The target is a DUF4440 domain-containing protein from Nocardiopsis, possibly a single domain of the full protein.

Target sequence: MDPTSAVHEAITAEMRLLEPDLRADPTRARALLAPDFTEYGSSGTVYDRAAILDLLQHHNSGPAVRHRPHVHHMAGRQLAPGLVQLTYTTSTTGHRSLRSSLWRQDSDHTWRCFFHQATPTRP

The starting design, a 73-residue minibinder: SYGDYTLEELLAMFEDVVRYHNRLEGVSIEDALAVYKKVLYKYENGEDVSEEERKLLYKQMQDLLDVIGNDIL

The two are predicted to dock like this:
Amino acid sequence: MDPTSAVHEAITAEMRLLEPDLRADPTRARALLAPDFTEYGSSGTVYDRAAILDLLQHHNSGPAVRHRPHVHHMAGRQLAPGLVQLTYTTSTTGHRSLRSSLWRQDSDHTWRCFFHQATPTRP
Amino acid sequence: SYGDYTLEELLAMFEDVVRYHNRLEGVSIEDALAVYKKVLYKYENGEDVSEEERKLLYKQMQDLLDVIGNDIL
Repeated sequence: MDPTSAVHEAITAEMRLLEPDLRADPTRARALLAPDFTEYGSSGTVYDRAAILDLLQHHNSGPAVRHRPHVHHMAGRQLAPGLVQLTYTTSTTGHRSLRSSLWRQDSDHTWRCFFHQATPTRP
Repeated sequence: SYGDYTLEELLAMFEDVVRYHNRLEGVSIEDALAVYKKVLYKYENGEDVSEEERKLLYKQMQDLLDVIGNDIL
């Protein structure tokens, strides 16, 4: 797969993972996360796949009072065959975060995210 | 809204959230834990949970989920 196609597939997958309906459905969300998925949250909390799936479900199905984040400056780079890094910014009222994701193409040709990190920045 | 969630659903959400978070910026987890533990004890022992206690549990969950939503993917 050429670099432009790999980046496009990873961006498409990331944008799906940000969709409220998908985030509320752990089976669909699980399909986009690698078994070894790790996230460093904005607070410095470390989450594994099971934690992220539960929290995404509760946040998107539960009693959250918040605006949907806006995505800005989505960009991708193929770092190696089957390995893409995405960077982007999210913003809501009073919160802005710089974000990085690492996507790996598995042997079945499916792209799965194995790492996400958020860094809070000025709103 | 408040009415969309049963007491059981709120308690289950709390259990999941508390299990994954030791400390969150901008939210006192100790206050949320105190409310959760009190309501859970009443629920497990068949004691009535007042409307005021349910509303407080709901508000604490909203605050935790807002902080978590800023923290994760």

The site spans the target's helical residues, including L17, R23, D54, L55, H58 and H59, strand residues such as E39, Y47, R99 and H116, and loops around S42 and P63. Every structure and outcome here is computed, and none is measured by experiment. Mutations always refer to the binder.

## Variant 1

Q: Y5 touches target S61, G62 and P63, G69 grazes target H59, and D71 hydrogen-bonds to target S42, S43 and Y47. Is Y5->V/G69->A/D71->F predicted to be affinity-enhancing, affinity-reducing or neutral?

A: Strongly affinity-reducing, as predicted. No reliable bound structure emerges. Phenylalanine cannot make aspartate's side-chain hydrogen bonds, a plausible cause, though the other mutations may contribute.

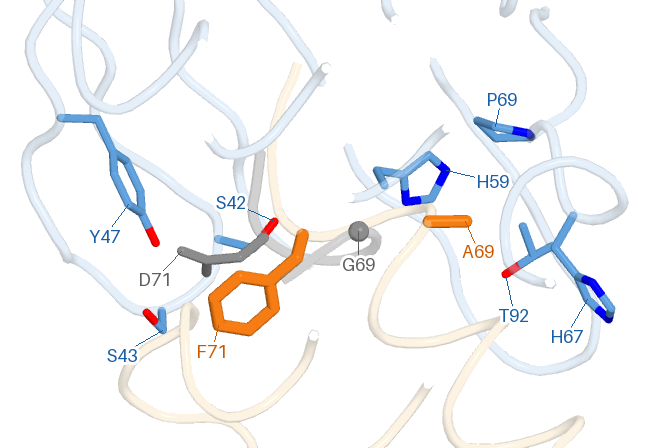
D71->F and G69->A near target S42, S43, Y47 and H59, with old side chains gray, new ones orange and target residues blue. Here and below, any dashes link polar atoms that lie close in one sampled model; the text counts only contacts that most of the models share.

## Variant 2

Q: Y5 meets the target's P63 loop, Y20 lies against target A51, D54 and L55, and N70 bonds to target S42 and H95. What is your best estimate for Y5->W/Y20->V/N70->Q?

A: It greatly weakens binding, by this estimate. The binder's placement is uncertain, leaving no contacts to interpret. Valine may be too short to reach the target helix from position 20.

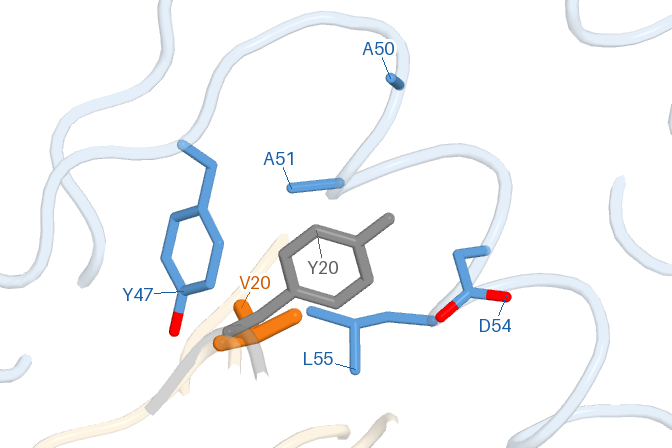
Y20->V beside target A51, D54 and L55.

## Variant 3

Q: D16 hydrogen-bonds to target H58, near the like-charged target D54. Terminal L73 rests against target L17 and H116, its backbone bonding to target R23 and E39. What does D16->R/L73->A do to the modelled strength of the complex?

A: It weakens it sharply, and no trustworthy complex forms in the model. Any relief of charge repulsion may be outweighed by losing leucine's hydrophobic contact.

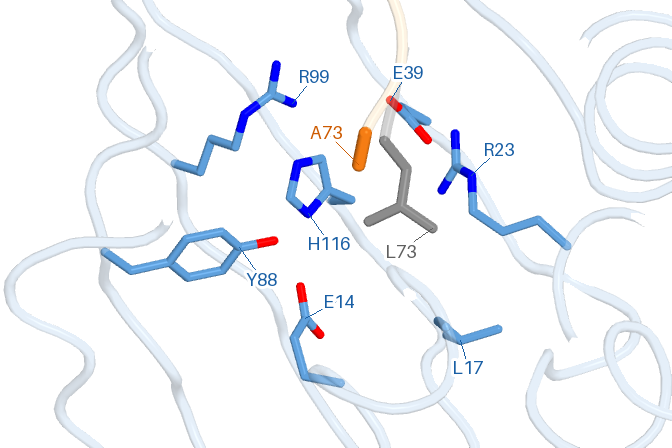
L73->A among target L17, R23, E39 and H116.

## Variant 4

Q: V17 only brushes target L55, while L24 and Q60 have no consistent contact. Is V17->T/L24->I/Q60->K predicted to improve on the working design?

A: Yes, a predicted improvement, and all three mutations carry forward. T17 skims target H58, I24 skims target S43, T45 and Y47, and K60 stays clear. The binder shifts, its R23 forming a salt bridge with target D54 and its Y20 reaching target H58. The benefit may come from this repositioning more than from any new side chain.

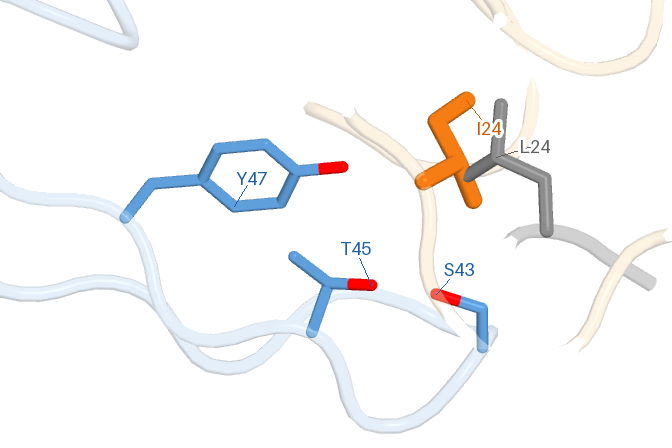
L24->I near target S43, T45 and Y47.

## Variant 5

Q: Binder R23 now pairs with target D54, and loop residue I29 is off the interface. How would you classify the predicted effect of R23->M/I29->S on affinity?

A: Affinity-enhancing in the model, so both join the working design. M23 settles against target Y47, S29 makes no lasting contact, and T17 gains a hydrogen bond to target H58. Nonpolar contact may suit position 23 better than the salt bridge, although S29 could help indirectly.

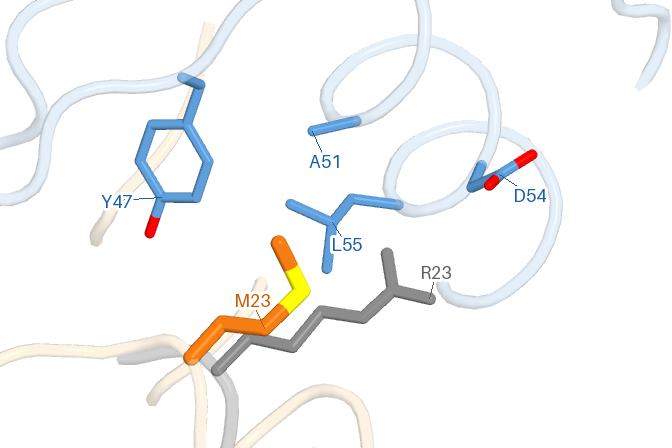
Binder R23->M with target Y47, A51, D54 and L55.

## Variant 6

Q: Loop residue E25 touches target T45 and bonds to it through the backbone, while L73 contacts target L17 and H116. Would you estimate that E25->S/L73->A strengthens, weakens or preserves binding?

A: It weakens binding greatly, by this estimate. S25 loses the bond to target T45. A73 keeps its backbone bonds and still touches target H116, but no longer reaches target L17, suggesting that the terminal backbone needs hydrophobic support.

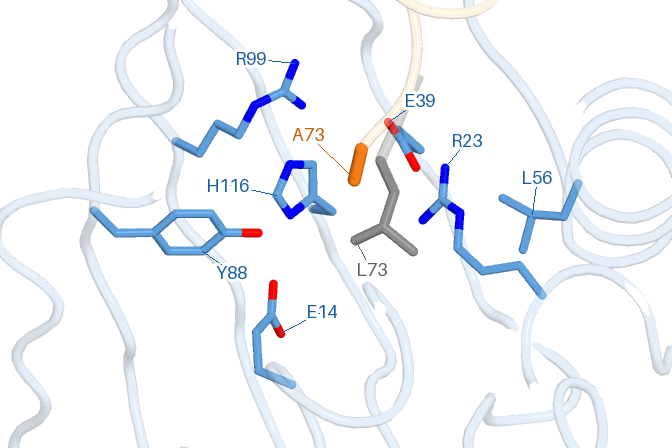
L73->A near target R23, E39 and H116.

## Variant 7

Q: Y20 lies along target D54, L55 and H58, and E30 in the second helix has no regular contact. What does Y20->M/E30->D do to the predicted strength of the complex?

A: It strengthens it in the model, and both mutations are kept. M20 nestles against target L55, H58 and H59, while D30 remains off the interface. D16 regains its bond to target H58 and R19 forms a salt bridge with target D54, though T17's bond to target H58 goes. Long, flexible methionine may let the helices fit together better, but its effect is not isolated.

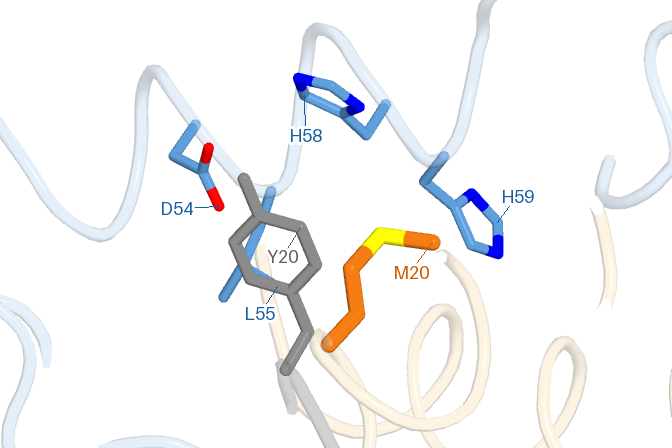
Y20->M against target D54, L55, H58 and H59.

## Variant 8

Q: D16 bonds to target H58, E25's backbone bonds to target T45, and L73 meets target L17 and H116. Is D16->E/E25->R/L73->A a predicted improvement on the working design?

A: No, a large predicted step backward. E16 touches target H58 without bonding, and R25 keeps the backbone bond. A73 retains only its bond to target R23, and R19's salt bridge disappears. Alanine at 73 recurs with different partners, making it a likely culprit.

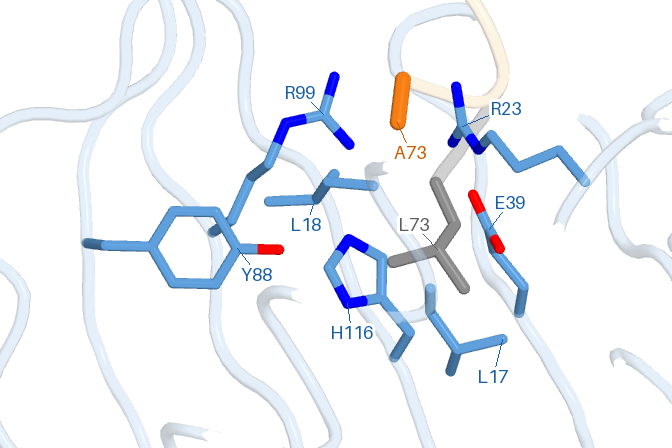
L73->A beside target L17, R23, E39 and H116.

## Variant 9

Q: L65 in the third helix leans on target H59 and bonds to it through the backbone, while L73 sits by target L17 and H116. Is L65->V/L73->F expected to enhance affinity, reduce it or be neutral?

A: The prediction is a large reduction. V65 scarcely reaches target H59, and R19's salt bridge is lost. F73 adds contacts with target E14, L18 and F37, so filling more space is not enough. The ring may displace the binder, or valine may be too short.

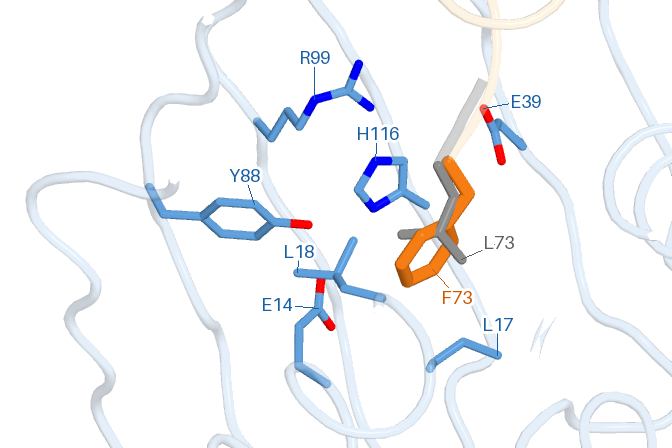
L73->F among target E14, L17, L18 and H116.

## Variant 10

Q: R19 pairs with target D54, I68 touches target H59, and I72 tucks against target Y47, I52 and L55. What is your estimate for R19->M/I68->E/I72->T?

A: Much weaker binding, by this estimate, with no dependable binding mode. Removing a salt bridge while making hydrophobic contact residues polar probably costs in several places.

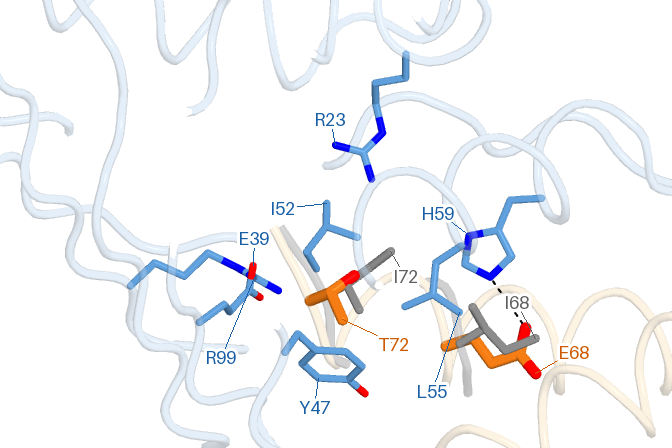
I72->T and I68->E near target Y47, I52, L55 and H59.

## Variant 11

Q: R19 pairs with target D54. N70 bonds to target T92, touches target H95 and makes backbone bonds to target S42 and R99. What does R19->K/N70->E do to the modelled complex?

A: It is predicted to weaken it severely. E70 gains a salt bridge with target R99 and bonds to target S97, but loses target T92. K19 fails to hold target D54, and D16 leaves target H58. Positive charge alone seems insufficient at 19, where arginine's reach may matter.

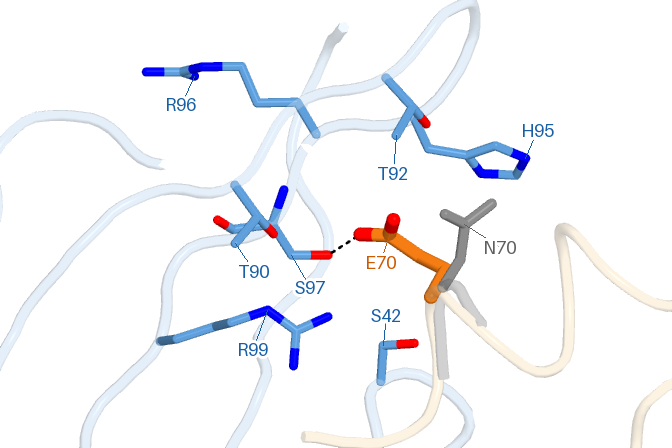
N70->E with target T92, H95, S97 and R99.

## Variant 12

Q: Y5 rests on target P63, and I68 on target H59. Is Y5->L/I68->M predicted to improve on the working design?

A: No, the prediction is far worse. L5 still touches target P63, but M68 contacts target H58 instead of H59. M20 also loses target H59, and R19's salt bridge breaks. Branched isoleucine may help keep the helices aligned.

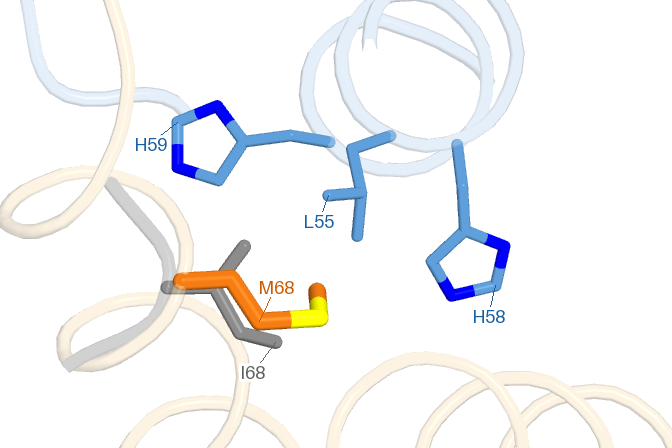
I68->M near target L55, H58 and H59.

## Variant 13

Q: M13 in the first helix now has no stable contact, while I68 meets target H59. How would you classify the predicted affinity of M13->Y/I68->Y?

A: Greatly reduced in the model. Y13 bonds to the backbone of target H58 and S61 and lies along the following loop, while Y68 spreads over target L55, H58 and H59. Yet D16's hydrogen bond, R19's salt bridge and M20's contact with target H59 vanish. The bulky rings may push the first helix out of position.

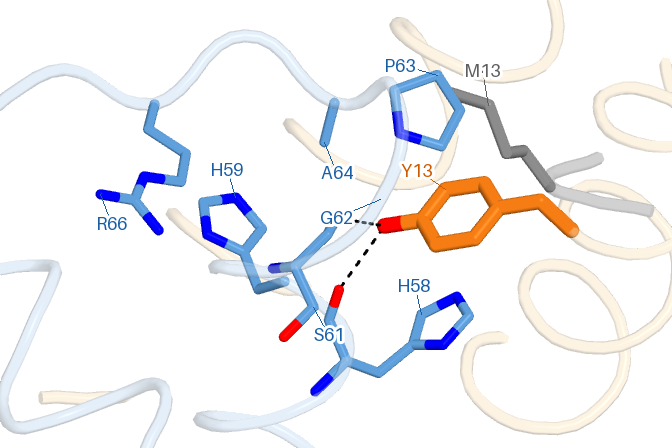
M13->Y beside target H58, S61, G62, P63 and A64.

## Variant 14

Q: L65 contacts target H59, and N70 engages target S42, T92, H95 and R99. Would you estimate that L65->E/N70->V strengthens, weakens or preserves binding?

A: It weakens binding, by this estimate. E65 hydrogen-bonds to target H58 and H59, while V70 keeps the backbone bonds but cannot bond to target T92. D16 and R19 lose their partners, so the new bonds may come at the first helix's expense.

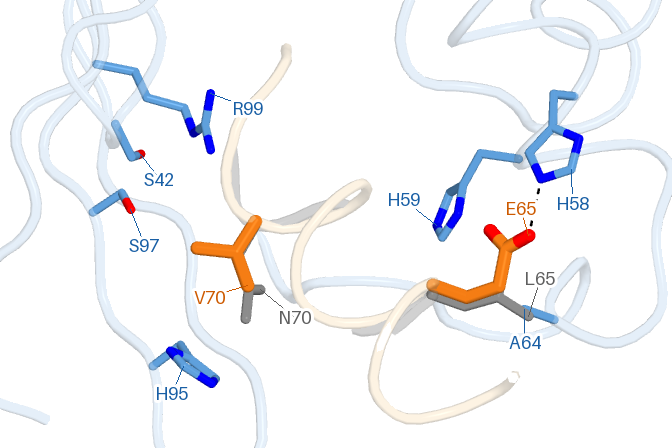
N70->V and L65->E with target S42, H58, H59 and H95.

## Variant 15

Q: R19 pairs with target D54, and G69's backbone bonds to target H67. What does R19->I/G69->R do to the predicted strength of the complex?

A: It weakens it in the model. I19 makes no persistent contact, and D16 loses target H58. R69 reaches target H59 and T92 but gives up the bond to target H67. The missing salt bridge and the loss of glycine's backbone freedom are both plausible causes.

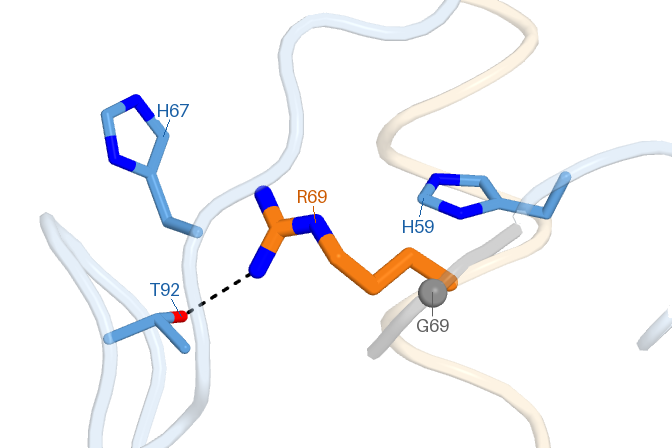
G69->R near target H59, H67 and T92.

## Variant 16

Q: D71 bonds to target S42, S43 and Y47, and L73 lies against target L17 and H116. Is D71->T/L73->Y a predicted improvement on the working design?

A: No, a large predicted step backward. T71 keeps only the backbone bond to target S42. Y73 bonds to target E14 and S101 and touches more surface, but D16 and R19 lose their partners. These gains apparently cannot replace aspartate's network, and the ring may itself disturb the fit.

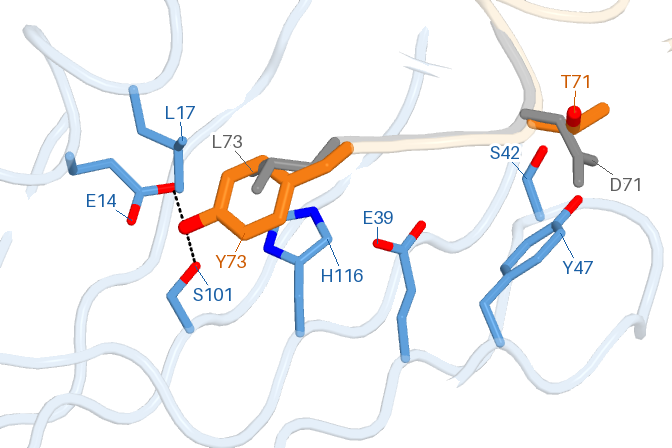
L73->Y and D71->T among target E14, L17, S42, Y47 and S101.

## What the predictions favor

The best design is variant 7, carrying V17->T/Y20->M/R23->M/L24->I/I29->S/E30->D/Q60->K. It is predicted to bind far better than the start, with a confidently modelled interface.

Final sequence: SYGDYTLEELLAMFEDTVRMHNMIEGVSSDDALAVYKKVLYKYENGEDVSEEERKLLYKKMQDLLDVIGNDIL

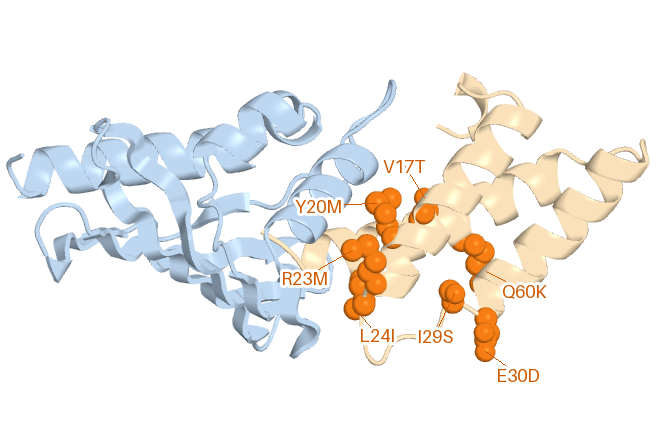
The whole final complex, with the target pale blue, the binder pale orange and side chains that differ from the start as orange spheres.

Mutations always came in groups, so preferences at single positions are inferences. The predictions favor keeping the binder's tail intact: glycine at 69, asparagine at 70 by target T92, and aspartate at 71 bonding to target S42, S43 and Y47. They also favor medium aliphatic side chains at its tip, with I72 against target Y47, I52 and L55, and L73 against target L17 and H116.

Along the target's A51 to H59 helix, they favor flexible, nonpolar methionines at binder positions 20 and 23, with L65 and I68 covering target H59. Beside these, D16 bonds to target H58 and R19 pairs with target D54.

The predictions disfavor alanine or aromatics at 73, replacing D71 or R19, and bulky rings at 13 and 68 together. Extra contacts repeatedly fail to help when the first helix loses its hold on target D54, H58 or H59.